# Designing a minibinder against a calponin-homology domain

The target is a calponin-homology (CH) domain-containing protein from Rhabditida.

Target sequence, which may be one domain of the protein: MAARTNMFKQMDRVNSSTSPRLMNPNSIKDALLRWVQSRIQGYPNVNVTNFSSSWADGMAFCALIHRFAPDAFDFNKLDAKNRRQNFELAFRVAEEHGICPLLEVDDMILMGDRPDWKCVFTYVQCFYKQFRDHP

Starting binder sequence: SLDEELARVNRLIDSGQLEEADERLWKALESFAKHGEVSPEYTEEEKDYIRRQFVRLYKKLRKRERAQQ

The two are predicted to dock like this:
């Protein structure tokens, strides 16, 4: 649906080159965050509020890729405690659907509860690029 | 250019100027997010390569931060 790609026009288009949303200089990060929140609305026990701790157990990545590949796995069988398994599943399915594999499972596990938000942000941009025209 | 800025970030990391490297790298990433996605300058493969370089530099930066502590 064309209206969904326009959510990021403040980030990507000339006609939205002014400060997004009432002159907020962090609008690009906030716009991507809202896109994620909109796409994974309705996924149980997933509450994305940042690009760091919200992604630490892998469930947010699973929800995001499942939203665009709902037949790839059964989201309701996942357990937030199985962090390594969650990352392995999400990153594999994402790569199968054209998402550049920017993050490694071992790095996410090593970073624990506070993964580097800029790395997560960069990877999530790949989801936006790949799926921005998806209904 | 983005190539020149990323090379500058890499040199800042190598010289231990990690706060400046972090700040410059984020500004480059934010600018790329705003303008690079619609830029005719880059193919989709080049955009993926650029994203890979951002992640690589952040990983290098964090590794150097740990080594300084």
């Amino acid at each position: 649906m064309a209206a969904r790609t326009n959510m990021f026009k403040q980030m990507d288009r000339v006609n939205s080159s002014t400060s997004p949303r009432l002159m907020n200089p962090n609008s690009i990060k906030d716009a991507l965050l809202r896109w994620v929140q909109s796409r994974i609305q309705g996924y149980p026990n997933v509450n994305v509020t940042n690009f760091s701790s919200s992604w630490a157990d892998g469930m947010a990545f699973c929800a995001l890729i499942h939203r665009f590949a709902p037949d790839a796995f059964d989201f309701n069988k996942l357990d937030a405690k199985n962090r390594r398994q969650n990352f392995e599943l999400a990153f594999r399915v994402a790569e199968e659907h054209g998402i550049c594999p920017l993050l490694e499972v071992d790095d996410m596990i090593l970073m624990g509860d506070r993964p580097d938000w800029k790395c997560v942000f960069t990877y999530v941009q790949c989801f936006y690029k790949q799926f921005r025209d998806h209904p | 250019s983005l190539d020149e800025e990323l090379a500058r970030v890499n040199r800042l990391i190598d010289s231990g100027q990690l706060e400046e490297a972090d700040e410059r790298l984020w500004k480059a990433l934010e600018s790329f997010a705003k303008h690079g996605e619609v830029s005719p300058e880059y193919t989709e493969e080049e955009k993926d390569y650029i994203r890979r370089q951002f992640v690589r530099l952040y990983k290098k930066l964090r590794k150097r931060e740990r080594a300084q502590q």

All structures and binding effects here are computed predictions, not experimental measurements.

## Trial 1: E30I and R51L

In the starting binder, our first parent, E30 only grazes target P25 and N26. R51 packs against target L102 and T122, close to the like charge of target K129.

The double mutant is predicted to bind worse. I30 gains packing on target I28, but L51 keeps only L102, and binder A33 moves from target F121 to F8. Leucine removes a possible repulsion yet may lack the reach to cover T122, although either mutation could be responsible. The parent stays.

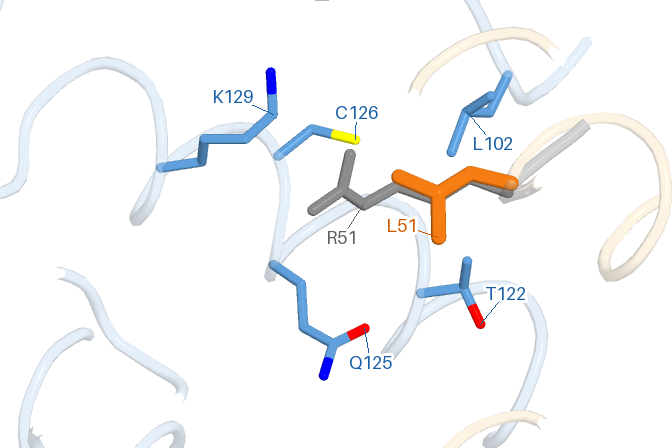
R51L near target L102, T122 and K129, with the old side chain in gray, the new one in orange and target residues in blue. These views use one predicted model apiece and draw its polar contacts as dashes; the description keeps to bonds found in a majority of the models.

## Trial 2: V55I and Y58W

Both mutations enlarge side chains on the binder's third helix. V55 rests on target L102 and T122, and Y58 on target K118 and C119.

This pair is computed to be unfavorable. I55 adds target L103 and C119, while W58 keeps the tyrosine's partners. Elsewhere, binder A33 leaves target F121, and binder E37 loses its salt bridge to target R132. Extra bulk may disturb the fit farther along the interface, so more local contact need not mean a better design.

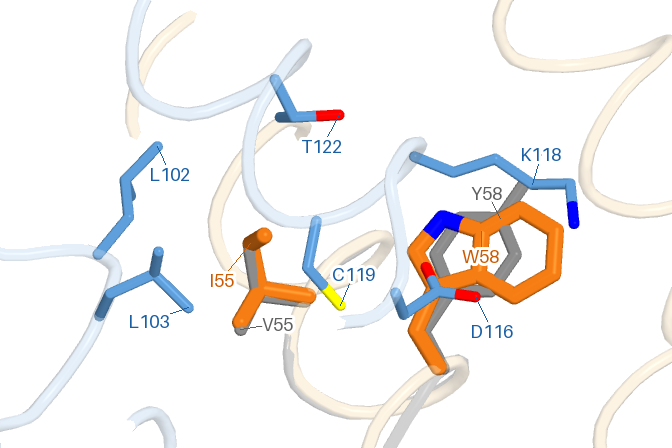
V55I and Y58W with target L102, L103, K118, C119 and T122.

## Trial 3: K34E

K34, on the binder's second helix, packs against target I28. Glutamate reverses its charge.

Predicted binding is essentially unchanged, and the parent is retained. E34 keeps I28 and adds target M23, while the bridge from binder E37 to target R132 disappears. In this pose, the carbon portion of the side chain may matter more than its charge.

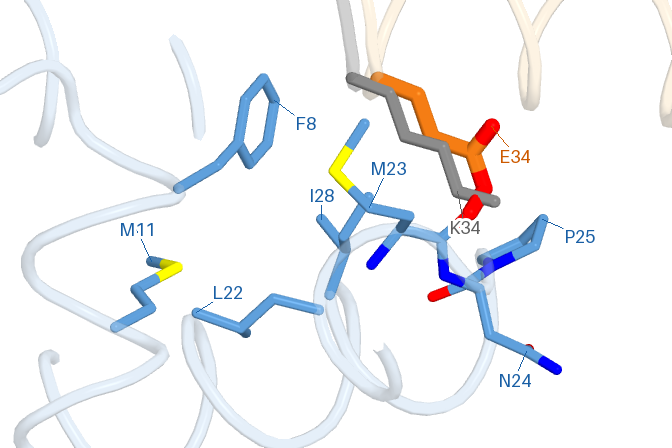
K34E with target M23, I28 and nearby residues.

## Trial 4: E37D and R51K

Both mutations preserve charge. Binder E37 forms a salt bridge with target R132, and binder R51 lies on target L102 and T122, near K129.

Together they are predicted to strengthen binding, and this design becomes the parent. The pose shifts. D37 now makes a salt bridge and a backbone hydrogen bond with target K129, and K51 adds target C126 to its packing. Binder L29 and A33 leave target F121, and binder D48 loses its bridge to K129. The shorter acid and slimmer base may suit the surface around K129, but their contributions cannot be separated.

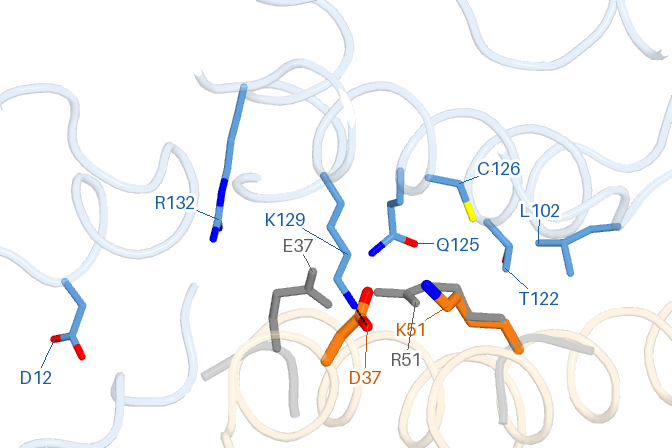
R51K and E37D with target L102, T122, C126, K129 and R132.

## Trial 5: V38D and R52K

Binder V38 has no consistent contact with the target, while binder R52 packs on target L102.

The new design is superior by the score and takes over as parent. With another shift in pose, D38 packs against and hydrogen-bonds to target N6 and forms a salt bridge with target R132. K52 keeps L102, and binder L29 returns to target F121. Giving R132 an acidic partner again is a plausible explanation, though V38D is not tested alone.

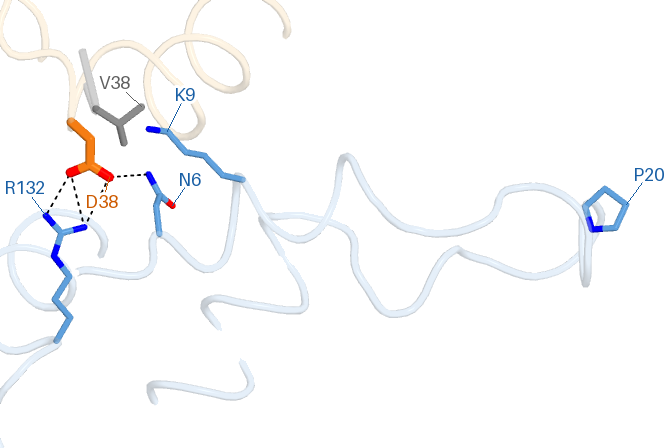
V38D with target N6, K9, P20 and R132.

## Trial 6: D22Q and E44R

Binder D22 pairs with target K118, and binder E44 with target K129. The mutations neutralize the first acid and reverse the charge of the second.

The combination is expected to hurt binding greatly. The model cannot place this variant on the target with confidence, so there are no new contacts to interpret. Removing both acids, and putting a positive charge in place of a lysine's partner, probably spoils the charge match.

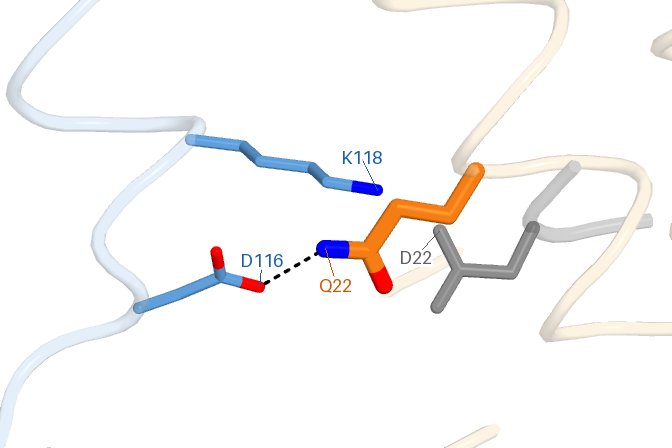
D22Q with target D116 and K118.

## Trial 7: K34N and R62D

In the current parent, K34 packs on target F8 and I28 and forms a salt bridge with target D12. R62 packs and pairs with target D116, near target K118.

This variant is predicted to bind much worse. The pose moves, leaving N34 just brushing target L22 and M23, and D62 just brushing target M111. Binder W26 and L29 both lose target F121. New contacts, including binder R66 with M111, apparently do not compensate for the lost packing and the two salt bridges given up by the mutated residues.

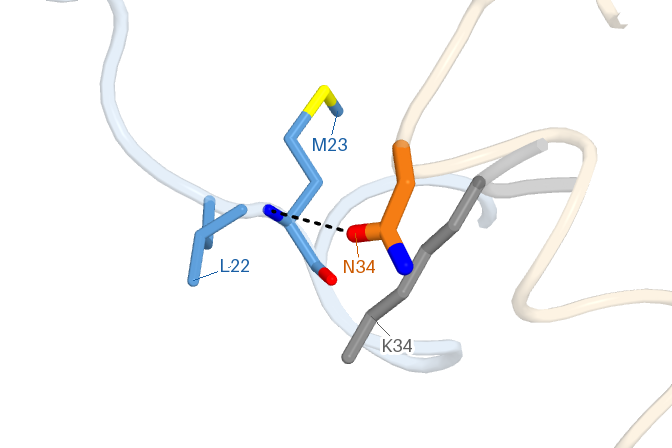
K34N with target L22 and M23, the old binder superposed on the new pose.

## Trial 8: D22E and K34R

These mutations lengthen two binder side chains without changing charge. D22 pairs with target K118, while K34 contacts target F8, I28 and D12.

The change is computed to be strongly unfavorable. In a shifted pose, E22 still reaches K118, but R34 finds no stable partner and binder L29 leaves target F121. The lost contacts at position 34 are the likelier cause, suggesting that a positive charge alone cannot stand in for lysine's fit.

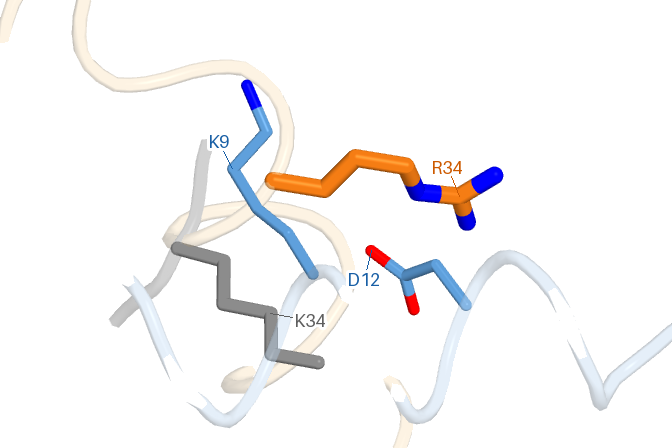
K34R with target K9 and D12, the old binder superposed on the new pose.

## Trial 9: K34D

Here only binder K34 changes, replacing the residue that contacts target F8, I28 and D12 with a short acid.

Aspartate is predicted to weaken binding. D34 makes only a glancing contact with I28 and cannot form a salt bridge with another aspartate. Glutamate's neutral result in trial 3 is compatible with this: it is longer, and that earlier parent had no bridge to D12 to lose.

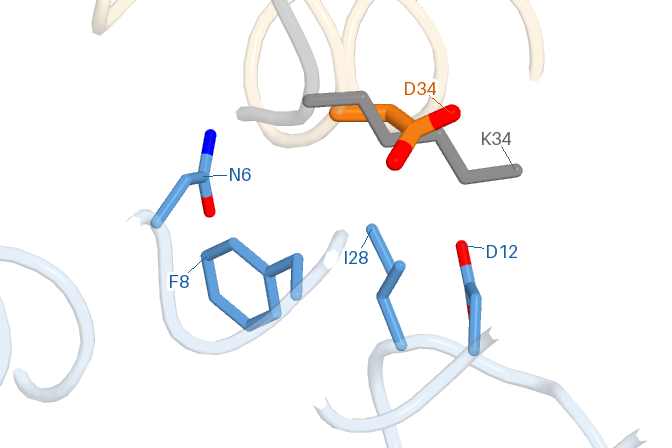
K34D with target N6, F8, D12 and I28.

## Trial 10: E44W and R62H

Aromatic side chains replace two charged binder residues: E44, the partner of target K129, and R62, the partner of target D116.

The result is far inferior by the score, and no reliable bound arrangement emerges. Tryptophan is uncharged and histidine is mostly so at neutral pH, so losing both salt bridges is a reasonable explanation. Added bulk could also contribute.

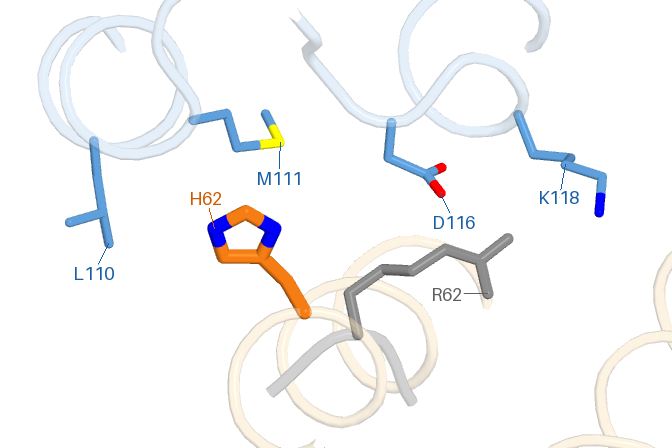
R62H with target L110, M111, D116 and K118, the variant superposed on the parent's pose.

## Trial 11: E30S and K47T

Binder E30 now packs on target I28, and binder K47 sits near the like-charged target K129. Both become small polar residues.

These mutations are expected to hurt binding. S30 contacts target P25 instead of I28, and T47 makes no lasting contact. Binder W26, A33 and K34 gain some packing, but binder D37 loses its salt bridge and backbone hydrogen bond to K129. That loss may outweigh any relief from removing a repulsive charge.

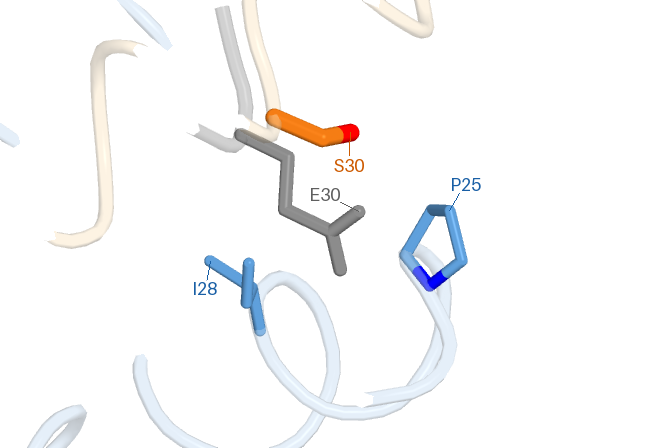
E30S with target P25 and I28.

## Trial 12: L29H and E44S

Binder L29 lies against target F121, and binder E44 forms a salt bridge with target K129.

The variant is predicted to bind worse than the parent. H29 keeps F121 and adds packing and a hydrogen bond with target T122, whereas S44 loses touch with the target. The new hydrogen bond may not repay the missing salt bridge, or the cost of taking a polar ring out of water.

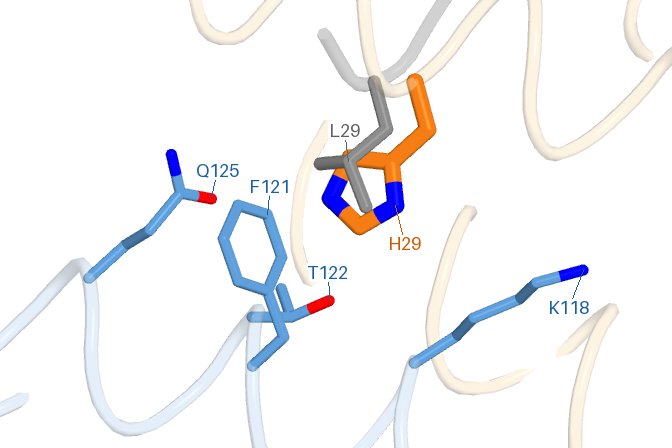
L29H with target K118, F121, T122 and Q125.

## Trial 13: V55L and R62Q

Binder V55 packs on target L102 and T122, while binder R62 packs and pairs with target D116.

The pair is inferior by the score. L55 adds target C119, and Q62 touches target M111 and D116 without a salt bridge. Binder K51 loses T122, and binder D37 loses its backbone hydrogen bond to target K129. As in trial 2, a larger residue at 55 may unsettle other contacts, but the missing charge at 62 could equally explain the result.

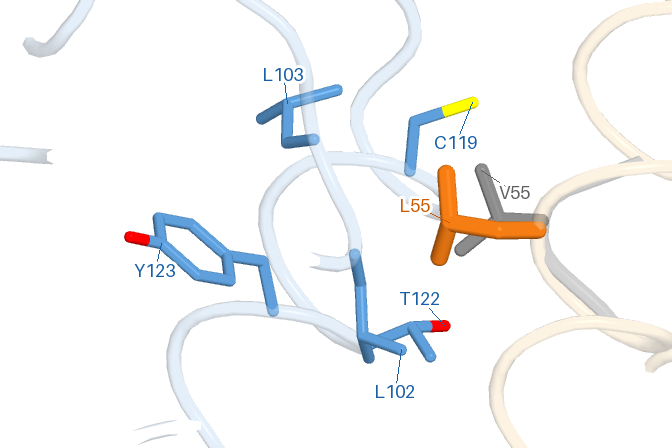
V55L with target L102, L103, C119, T122 and Y123.

## Trial 14: D37N and K47Q

Two charged binder residues near target K129 become neutral amides. D37 engages that lysine through packing, a salt bridge and a backbone hydrogen bond, while K47 places a like charge nearby.

Binding is predicted to weaken. N37 only skims target Q125 and K129, Q47 hardly reaches K129, and binder E44 loses its own bridge to that residue. Asparagine closely resembles aspartate in shape, which suggests that the negative charge helps hold this region together.

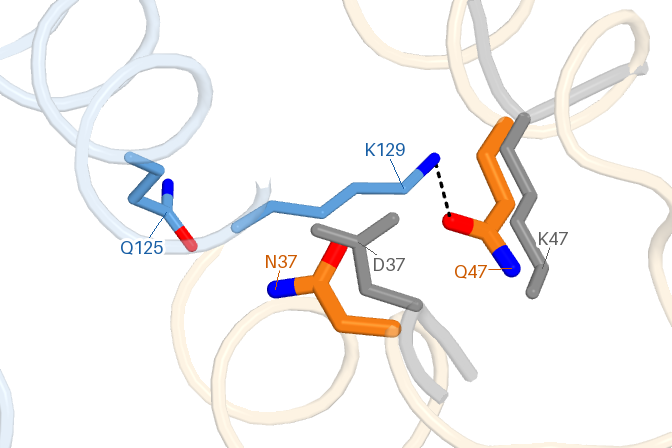
D37N and K47Q with target Q125 and K129.

## Trial 15: D38L and E44I

Hydrophobic residues replace two binder acids. D38 contacts target N6 and R132, and E44 pairs with target K129.

This design is computed to be highly unfavorable. L38 makes only marginal contact with R132, and I44 has no regular partner. Binder D37 also loses its packing and backbone hydrogen bond with K129. Nonpolar side chains cannot balance these positive charges, which probably accounts for the size of the drop.

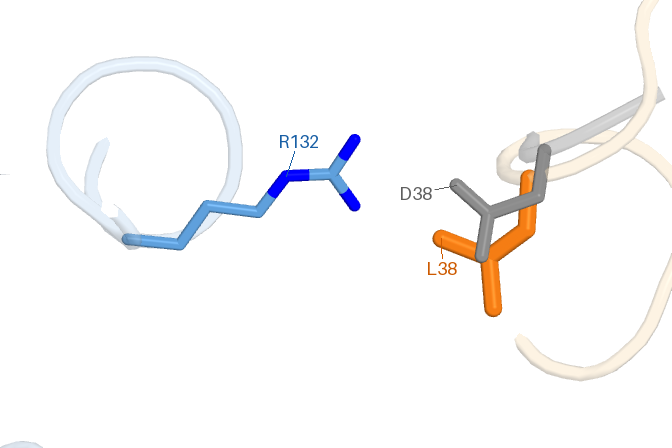
D38L with target R132, the old binder superposed on the new pose.

## Trial 16: Y58F

Binder Y58 packs against target K118 and C119. Phenylalanine keeps its ring and removes the hydroxyl.

The mutation is expected to help binding, and it is carried forward in a new parent. F58 has the same packing partners, and binder D37 gains a hydrogen bond to target Q125. The local contacts do not explain the gain. Perhaps a compact, nonpolar ring suits the site better than one carrying a hydroxyl, or than the larger tryptophan of trial 2.

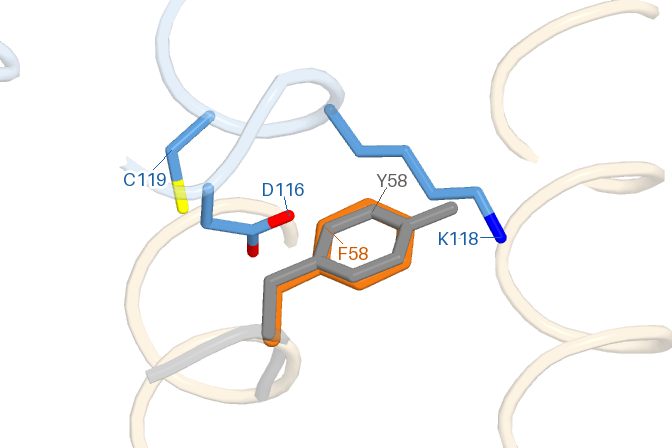
Y58F with target D116, K118 and C119.

## Trial 17: K34F

In this parent, K34 packs on target F8 and I28 and makes a backbone hydrogen bond with target N6. The mutation puts a rigid ring in its place.

Phenylalanine is predicted to weaken binding sharply. F34 packs on target F8, K9 and M23, leaves I28, and moves its backbone hydrogen bond to K9. Binder D37 loses target Q125. Despite the hydrophobic neighbors, this site seems better served by a slender, flexible chain that reaches I28.

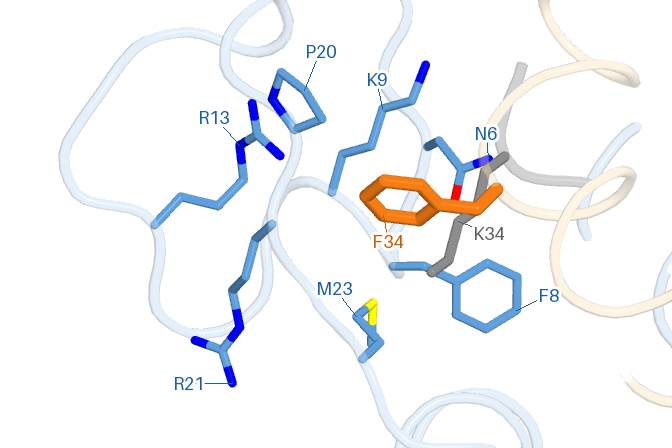
K34F with target N6, F8, K9, M23 and nearby residues.

## Trial 18: K51Q

Binder K51 packs across target L102, T122 and C126, close to the positive charge of target K129. Glutamine is shorter and neutral.

This single mutation is predicted to make binding much worse. Q51 loses T122, and the surrounding polar contacts rearrange. Binder D37 gives up target Q125 and its bonds to K129 for target R132, while binder D38 and D48 gain bridges to target K9 and K129, respectively. Lysine's reach and fit appear to be worth more than any repulsion it causes.

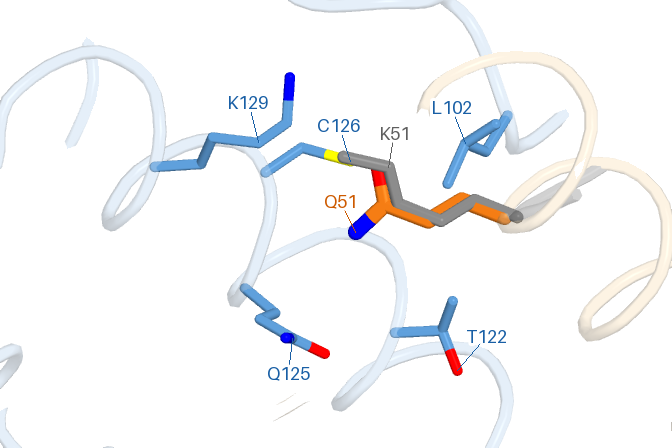
K51Q with target L102, T122, Q125, C126 and K129.

## Trial 19: K51R and K63E

Binder K51, which covers target L102, T122 and C126, reverts to the starting arginine. Binder K63, with no persistent target contact, becomes an acid.

The combination is computed to be unfavorable, so the parent stays. R51 packs only on L102 and remains near target K129, while E63 stays out of contact. Binder W26, A33 and K34 lose contacts with target I28, N6 and F8, respectively. Arginine's broad tip may fit less well than lysine's, though an indirect effect of K63E cannot be excluded.

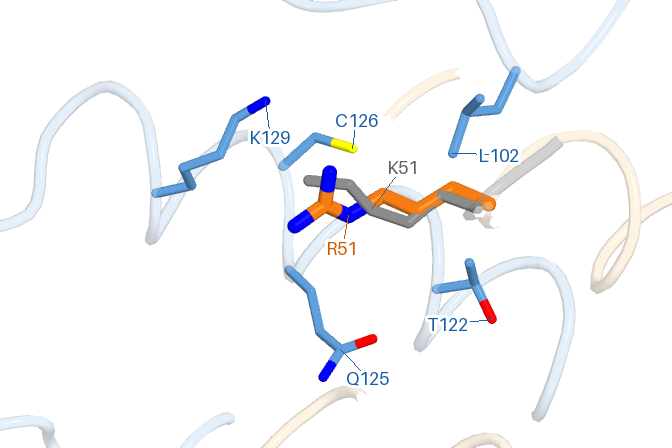
K51R with target L102, T122, Q125, C126 and K129.

## The resulting design

The best design is the one from trial 16, carrying E37D, V38D, R51K, R52K and Y58F. It is predicted to bind far better than the starting binder, and its interface is modelled with confidence.

Final binder sequence: SLDEELARVNRLIDSGQLEEADERLWKALESFAKHGDDSPEYTEEEKDYIKKQFVRLFKKLRKRERAQQ

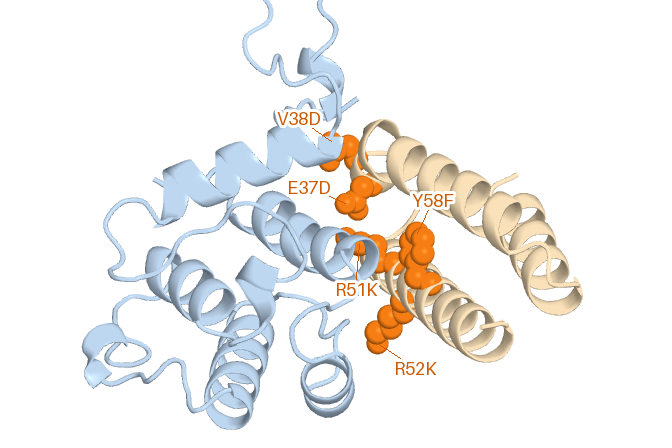
The whole final complex, with the target in pale blue, the binder in pale orange and side chains that differ from the start as orange spheres.

## What this target wants from a binder

The predictions favor closely fitted packing by the binder's second and third helices. Binder W26, never mutated, covers target I28, W117, K118 and F121. Binder K51, K52 and V55 gather around target L102, and binder F58 lies on target K118 and C119. Single mutations give the clearest guidance: a plain phenyl ring at binder position 58, and a long, slender lysine at 34 and 51.

Around that packing, the predictions favor complementary charges. Binder D37 and E44 pair with target K129, binder D38 with target R132, and binder D22 with target K118. On the basic side, binder K59 meets target D107 and binder R62 meets target D116. The evidence for these comes from double mutants or from modelled contacts alone, so their individual importance is less certain.

The predictions argue against removing those salt bridges, placing a short or bulky residue at binder position 34, or neutralizing binder K51 merely because it lies near another lysine. Designs with larger side chains at binder position 55 also fare worse, although always with a second mutation. Extra contacts are worth pursuing only when the existing packing and charge pairs largely survive.